Side-chain preferences of a minibinder against a putative thiol methyltransferase

The target was putative thiol methyltransferase 2 from Smittium, or possibly one domain of it. The site consisted mostly of loops with a helical edge, and offered aromatic rings, prolines and exposed backbone.

Target sequence: MAEDRKEYNEFWEKKWVANETYWDIGKMQVALKELIEENKFPLPKGNCLVPGCGRGYDAIFFAQQGFKTIGLDVSVSARNAAISLAKQHDILPGLLEFVTDDFYTFEPPASLFQVAYDYTFLSIIKPKDRHLWGQRYAELISPGGYLITLIFPIDFGADDGNIPPFKLNIKMCHEALDMNFTLVYEDTDPPKDPERDSACIMAIWKRVLPLKGSSL

Starting binder, a three-helix design of 63 residues: SLAKKIHNNISDFKDQEEFNEAVEEAIKKTKKPSEIRMLKMIGSFSKPYFEKKKKEEEEEEEQ

Predicted complex (target, then binder):
């Protein structure tokens, strides 16, 4: 676990240093823009976590929408890129912070997060560790808070866990999340960016009480 | 697609060099920018896989 996470962190920093950021299409996700701007599911304007935020496009969007947002990435180079990009936007002081830290050990604010957003973070987590990913969100998100999963990729990606990105579906999300979350919103055909030319699923999961798990 | 086939058949390649050659050939044949992006991404992400495969092969030869 600790050695796997160290290798994971070093792998991602190396990609950023080498400018091998081929996943980065240079813009925020249209599915997220539609969800929020059209108010398809009302979300509390509280603390918002975006793990694996990369250059921060979606984190910047959340901050612009009035969420108090933390963009989290293990890569210092990603954080520097995100800070640089954020300077090009008018963000109210105190609404956006980028943090280099580990998703699993990061110290959350005392009030936890009312919203979190997962896009292309789950798809790079080894299948065997998806339950740890789900439990960690349950620890980070306050009771009654929400996890937004833009589930991608669903029509490509590795099936066998050999190299990321791993192919996802809603069943895998249920398996990782159902102990502490209830599915409350699902769009199986959200808008997609032509540059991605791939399907995705937008789903929102509500954190239930009481917190369960972690006794294994 | 060529990217999907290469990605889901990475075990058919003996080493990093053979895999890189397949990725580069697919990039030359592919005209879609999204496919080229995916090919570059899986080429970049393949390194840990072949490092692990090489170690496992060395351990089997020692037995």
């Amino acid at each position: 676990m600790a050695e796997d996470r160290k290798e994971y962190n070093e792998f991602w920093e190396k990609k950023w240093v080498a400018n091998e950021t081929y996943w980065d299409i240079g813009k925020m996700q249209v599915a997220l823009k539609e969800l929020i701007e059209e108010n398809k599911f009302p979300l509390p304007k509280g603390n918002c976590l975006v793990p694996g935020c990369g250059r921060g496009y979606d984190a910047i969007f959340f901050a612009q929408q009035g969420f108090k947002t933390i963009g989290l990435d293990v890569s210092v180079s990603a954080r520097n890129a995100a800070i640089s990009l954020a300077k090009q936007h008018d963000i109210l002081p105190g609404l956006l912070e980028f943090v280099t830290d580990d998703f699993y050990t990061f110290e959350p604010p005392a009030s936890l997060f009312q919203v979190a957003y997962d896009y292309t973070f789950l798809s790079i987590i080894k299948p065997k560790d998806r339950h740890l990913w789900g439990q960690r969100y349950a620890e980070l998100i306050s009771p009654g808070g929400y996890l937004i999963t833009l589930i991608f990729p669903i029509d490509f990606g590795a099936d066998d866990g050999n190299i990321p990105p791993f192919k996802l579906n809603i069943k895998m999300c249920h398996e990782a999340l159902d102990m502490n979350f209830t599915l409350v919103y699902e769009d199986t055909d959200p808008p997609k960016d032509p540059e991605r030319d791939s399907a995705c699923i937008m789903a929102i999961w509500k954190r239930v009480l009481p917190l369960k798990g972690s006794s294994l | 697609s060529l990217a999907k086939k290469i990605h889901n058949n990475i075990s058919d390649f003996k080493d990093q060099e053979e895999f890189n050659e397949a990725v580069e050939e697919a990039i030359k044949k592919t005209k879609k920018p999204s496919e080229i992006r995916m090919l570059k991404m899986i080429g970049s992400f393949s390194k840990p896989y072949f490092e692990k495969k090489k170690k496992e092969e060395e351990e089997e030869e020692e037995q």

Initially, binder helix 1 lay along the target loop from D155 to P165. Helix 3 met the end of that loop and an aromatic patch formed by target F11, W12, Y22 and W23. Each round made one or more swaps in the best design so far, called the reference. All structures and effects on binding were computed, so they are plausible estimates and not measurements.

Round 1. With K4N, R37E, K40P and S44R, the binder was predicted to bind more weakly. Binder R37 had hydrogen-bonded to the backbone of target Y22 and D24, and binder S44 to target K15 and E20. The variant adopted a different pose, in which its E37 paired with target R196 and its R44 with target E13. Losing the original bonds and placing a proline within helix 3 may both have contributed. The starting design remained the reference.

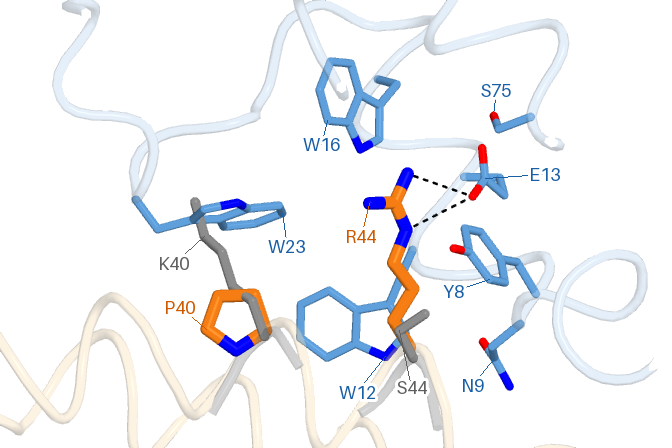
S44R and K40P near target Y8, E13 and W23, with the old binder laid onto the new pose, old side chains in gray, new ones in orange and target residues in blue. These views use one predicted model apiece and draw its polar contacts as dashes; only those that persist from model to model count as bonds in the text.

Round 2. The predicted effect of K4R, H7N, K40G and F45Y was strongly negative. No reliable pose emerged, so the new contacts were unknown. Binder H7 had bonded to the backbone of target I163, while binder F45 had sat among target F11, W12, W23, P164 and P165. An added hydroxyl might have fitted poorly there, and glycine might have loosened helix 3, but neither was tested alone.

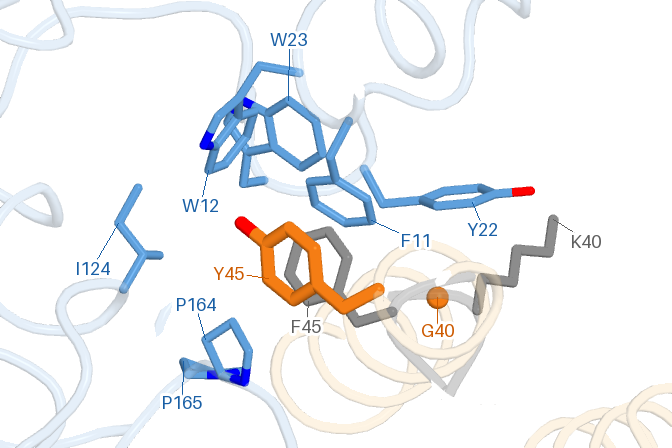
F45Y and K40G with target F11, W12, Y22, W23 and P164.

Round 3. The single swap I10D was predicted to tighten binding. The isoleucine, in helix 1, had simply rested against target I163. Aspartate kept that contact and added hydrogen bonds to the backbone of target N162 and I163 and to the N162 side chain. Binder F19 and S46 also came to lie against target I163. A short carboxylate apparently suited the hydrogen-bond donors on this loop, and the variant became the reference.

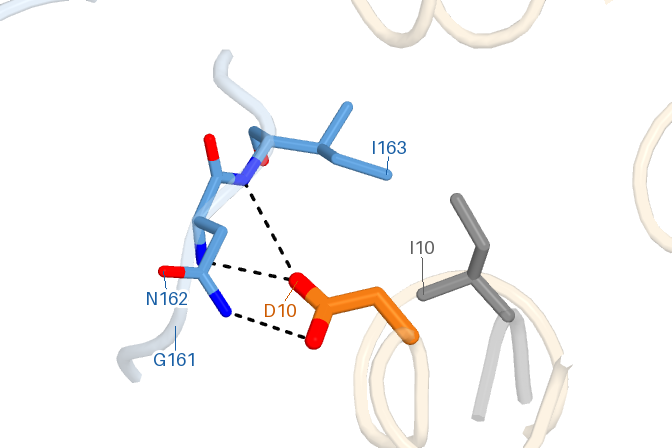
I10D beside target G161, N162 and I163.

Round 4. Together, H7W, D10E, R37N and K40R had a negative predicted effect and were discarded. Binder W7 lay against target F156, G157 and A158 but lacked the histidine's bond to the backbone of target I163. The longer E10 also lost its bond to that backbone, although it still held target N162. Binder N37 gave up target I25 and reached R196, while position 40 remained marginal. A looser grip on target I163 was a plausible cause.

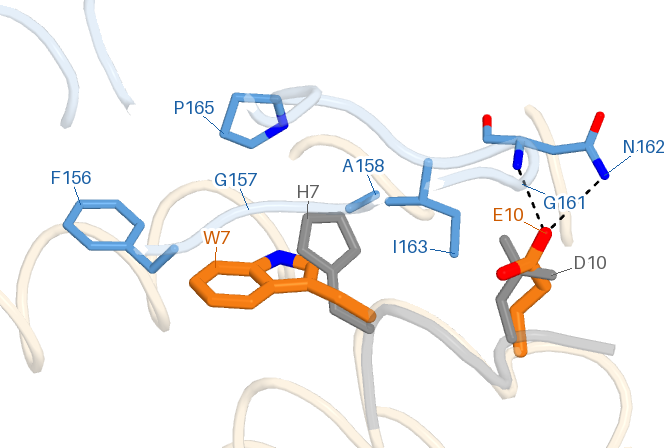
H7W and D10E along target F156, G157, A158, N162 and I163.

Round 5. S34G left predicted binding essentially unchanged. The serine, near the start of helix 3, had hydrogen-bonded to target D197, whereas glycine made no lasting contact. That bond therefore seemed to contribute little. The reference was retained.

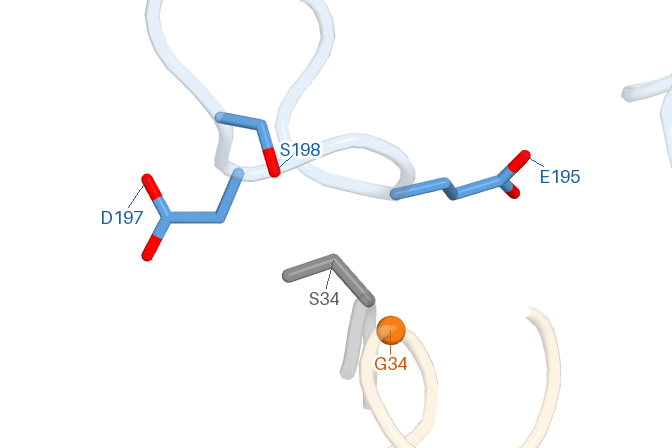
S34G near target E195, D197 and S198.

Round 6. A variant carrying H7F, S46Y and Y49S was predicted to bind much more weakly and could not be placed with confidence. All three original residues had touched target I163. Phenylalanine could not supply the histidine's side-chain hydrogen bond, tyrosine at 46 may have crowded the loop, and serine at 49 offered less surface to cover it.

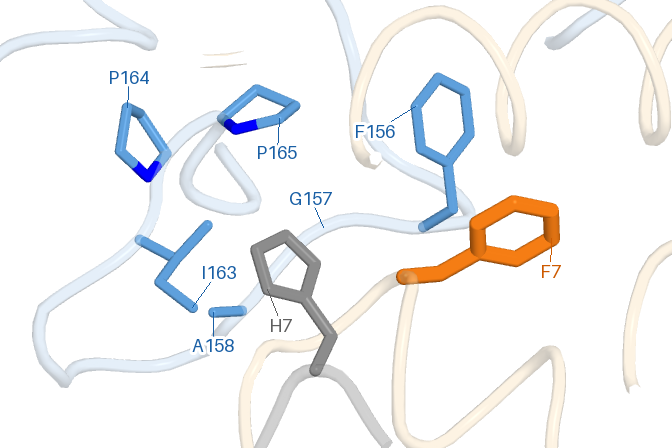
H7F near target G157, A158, I163 and P165, with the variant laid onto the earlier design's pose.

Round 7. For H7L, D10I, K32N and S34E, the predicted effect was strongly negative, and the pose was again uncertain. Aliphatic residues at 7 and 10 removed the polar groups that had held target N162 and I163, which offered the likeliest explanation. Glutamate at 34 might also have been repelled by target D197, the serine's former partner.

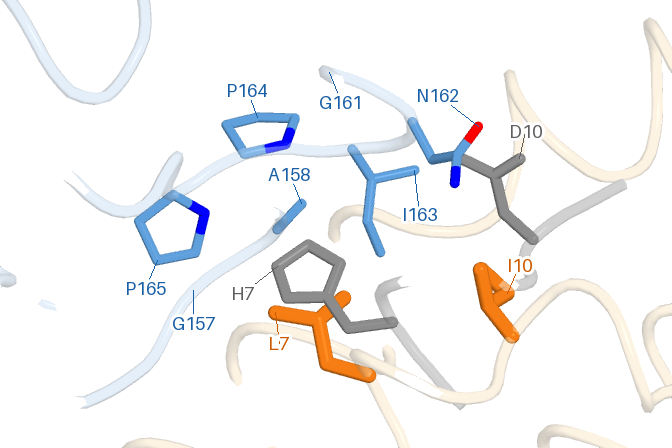
H7L and D10I with target A158, N162, I163 and P165.

Round 8. The combination of D10N, F19L and M41N was predicted to bind more weakly. Binder N10 bonded to target D160 in place of N162 and I163, and the smaller L19, in helix 2, no longer reached target I163 consistently. Binder N41 gained contact with target Y22 and a bond to the backbone of target W23. These gains apparently failed to offset the losses on the loop.

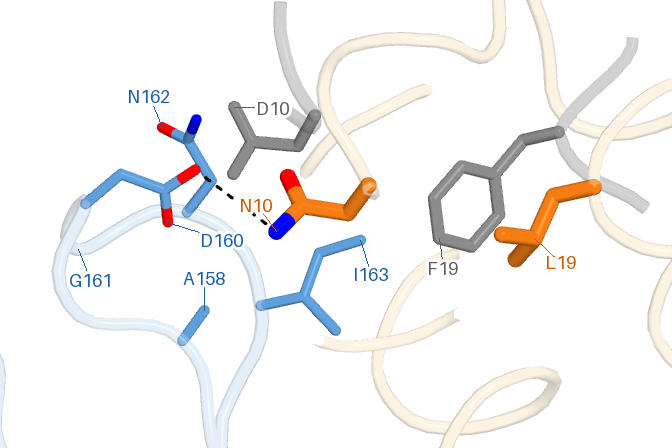
D10N and F19L near target D160, N162 and I163.

Round 9. N8D, K40R, M41L and F45K produced a large negative predicted effect, with no dependable pose. Binder N8 had bonded to the backbone of target D159, and binder M41 had leaned on target W23. The most suspect swap was F45K, which would have brought a charge among the target's aromatic rings and prolines, although its share could not be separated.

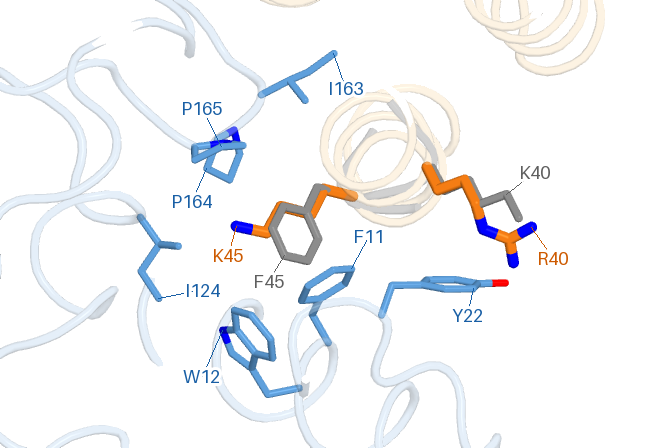
F45K and K40R near target F11, W12, Y22 and P164, with the variant laid onto the earlier design's pose.

Round 10. With N8D, K29Q and S34G, the binder was predicted to bind more tightly. Position 8 traded its bond to the backbone of target D159 for a salt bridge with target K167. Binder M38 gained contact with target F152 and P153, although binder H7 lost its hold on target I163. Position 29 made no steady contact in either form, and S34G alone had been neutral, so the new charge pair was a plausible but unproven source of the gain. All three swaps entered the reference.

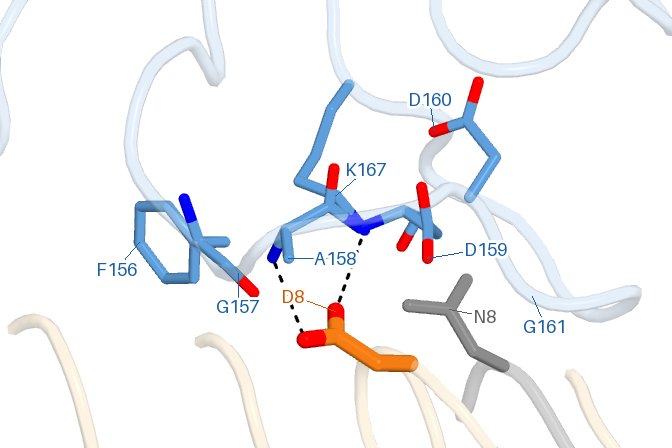
N8D with target D159, D160 and K167.

Round 11. The predicted effect of K4D, S11A, I42L and F45N was positive. Binder K4 had only grazed target A158, whereas D4 joined D8 in pairing with target K167. Binder N45 surrendered the phenylalanine's aromatic contacts but stayed against target P164 and bonded to its backbone. Positions 11 and 42 touched the target only lightly before and after. Elsewhere, binder H7 regained its bond to target I163, and binder S44 bonded to target E20. Better charge matching may have helped, though no swap was isolated. This variant became the reference.

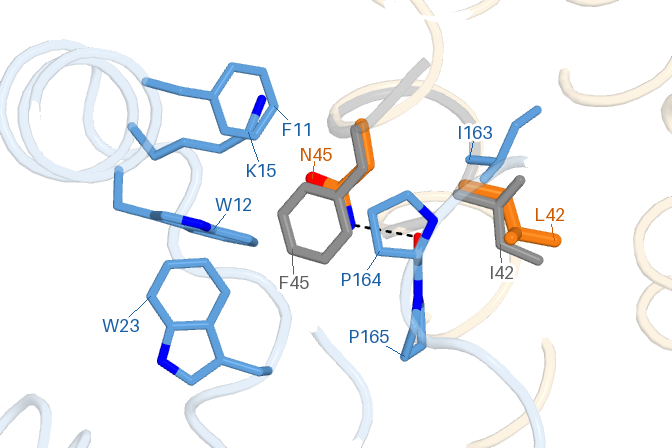
F45N and I42L among target F11, W12, W23, P164 and P165.

Round 12. After D8K, F19M, G34D and M41Q, the design was predicted to bind much more weakly. Binder K8 put a positive charge beside target K167, where there had been a salt bridge, and binder M19 lost contact with target I163. Position 34 exchanged a backbone bond with target E195 for a hydrogen bond to target S198. Binder Q41 added a bond to the backbone of target W23, but charge repulsion and the other losses probably outweighed it.

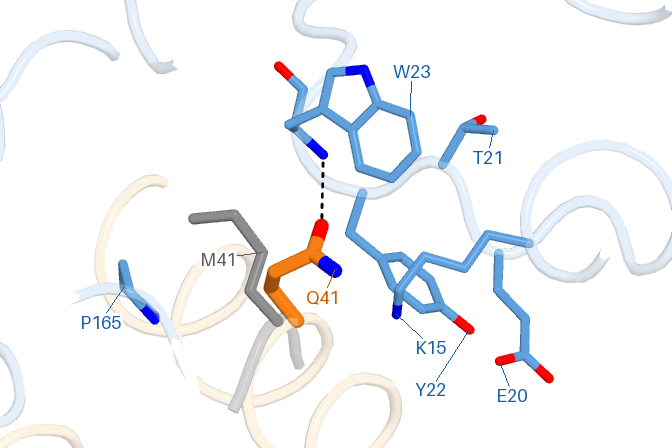
M41Q beside target Y22, W23 and P165.

Round 13. On its own, A11G had a strongly negative predicted effect. The contacts did not explain this, since the alanine had only brushed target N162. Glycine favors helices less than alanine or the original serine, so it may have destabilized helix 1 next to binder D10.

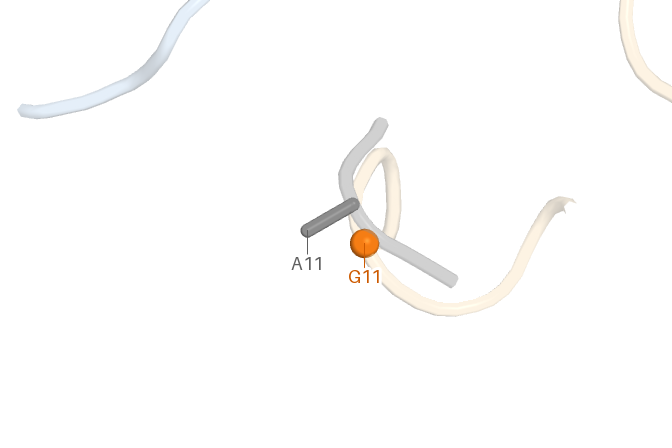
A11G, with the old binder laid onto the new pose and no target residue close enough to be drawn.

Round 14. D10I, N20K and N45F gave a binder predicted to bind more weakly. The restored F45 recovered its contacts with target F11, W12, W23 and P165 but lacked the bond to target P164. Binder I10 still touched target N162 and I163 without hydrogen-bonding to them, and position 20 stayed out of the interface. In light of round 3, losing the aspartate was the likeliest cause.

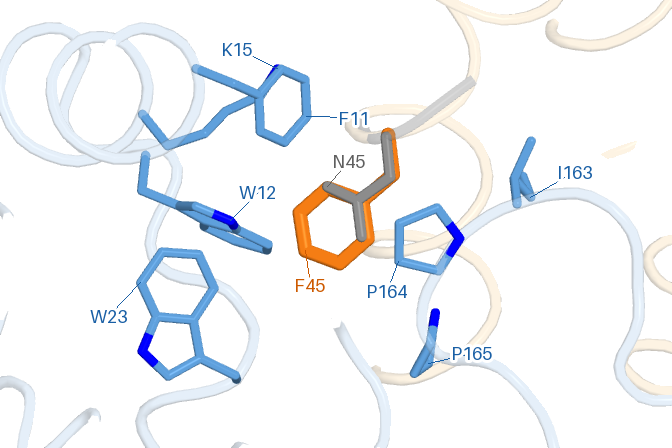
N45F among target F11, W12, W23, P164 and P165.

Round 15. The predicted effect of D10T, K40L, S44G and Y49F was large and negative. Binder T10 lost the aspartate's hydrogen bonds, binder G44 lost the serine's bonds to target K15 and E20, and binder F49 no longer touched target N162. The pose shifted, with position 40 moving from target Y22 to W12 and K15, and the salt bridge from binder D4 to target K167 broke. The polar side chains had probably helped to hold both helices in register.

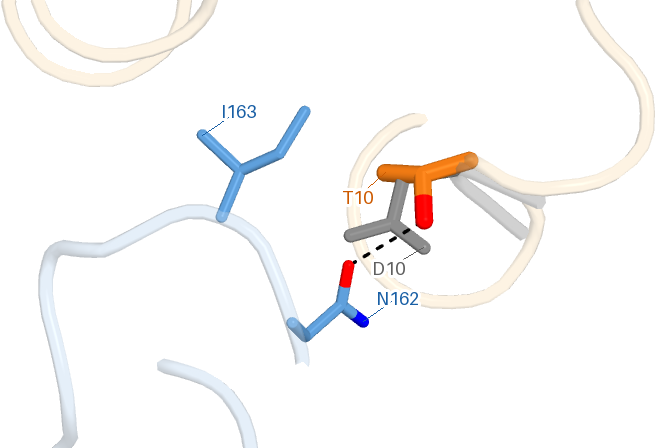
D10T beside target N162 and I163, with the old binder laid onto the new pose.

Round 16. With H7Q, D8Q, P33L and R37V, the binder was predicted to bind far more weakly, and no trustworthy pose was found. Binder Q8 lacked the charge that had paired with target K167, and V37 was presumably too short to reach the backbone of target Y22 and D24. The bonds from binder H7 to target I163 and P165, and the contact of binder P33 with target E195, may also have suffered.

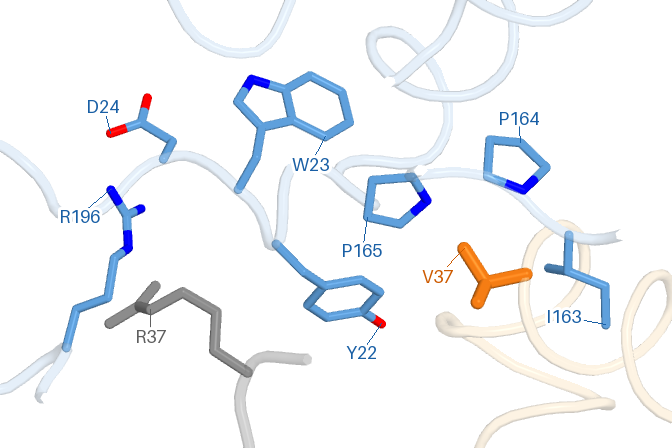
R37V near target Y22, W23 and D24, with the variant laid onto the earlier design's pose.

The best design overall came from round 11 and carried K4D, N8D, I10D, S11A, K29Q, S34G, I42L and F45N. It was predicted to bind far more tightly than the starting binder, and its interface was modelled with confidence.

Final sequence: SLADKIHDNDADFKDQEEFNEAVEEAIKQTKKPGEIRMLKMLGSNSKPYFEKKKKEEEEEEEQ

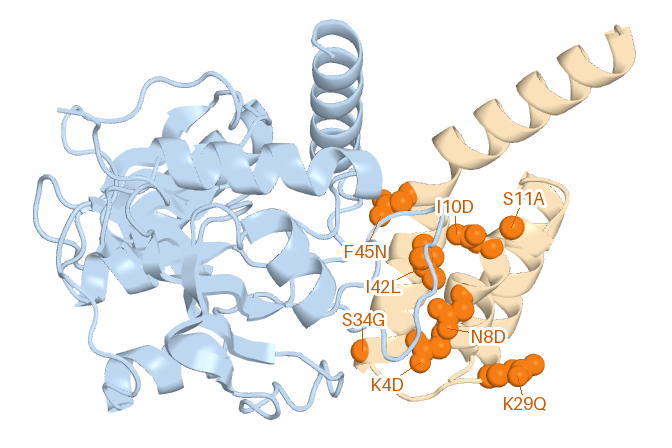
The whole final complex, with the target in pale blue, the binder in pale orange and the side chains that differ from the start as orange spheres.

On helix 1, the predictions favored polar side chains matched to the target loop from N162 to K167. The clearest case was aspartate at binder position 10, which bonded to target N162 and I163 and helped as a lone swap. Combined swaps supported aspartates at 4 and 8, facing target K167, and histidine at 7, bonding to the backbone of target I163 and P165. From the other helices, binder F19, S46 and Y49 enclosed target I163.

On helix 3, the favored design used a long hydrogen-bond donor, R37, for the backbone of target Y22 and D24, and a small hydroxyl residue, S44, for target K15 and E20. Its flexible, nonpolar M38 covered target F152 and P153, as its M41 did target Y22 and W23. Position 45 accommodated either phenylalanine or an asparagine bonded to target P164.

The predictions argued directly against glycine at binder position 11. Less directly, because those swaps came in groups, they discouraged a positive charge facing target K167, lysine at 45, proline at 40, and replacement of binder H7, R37 or S44.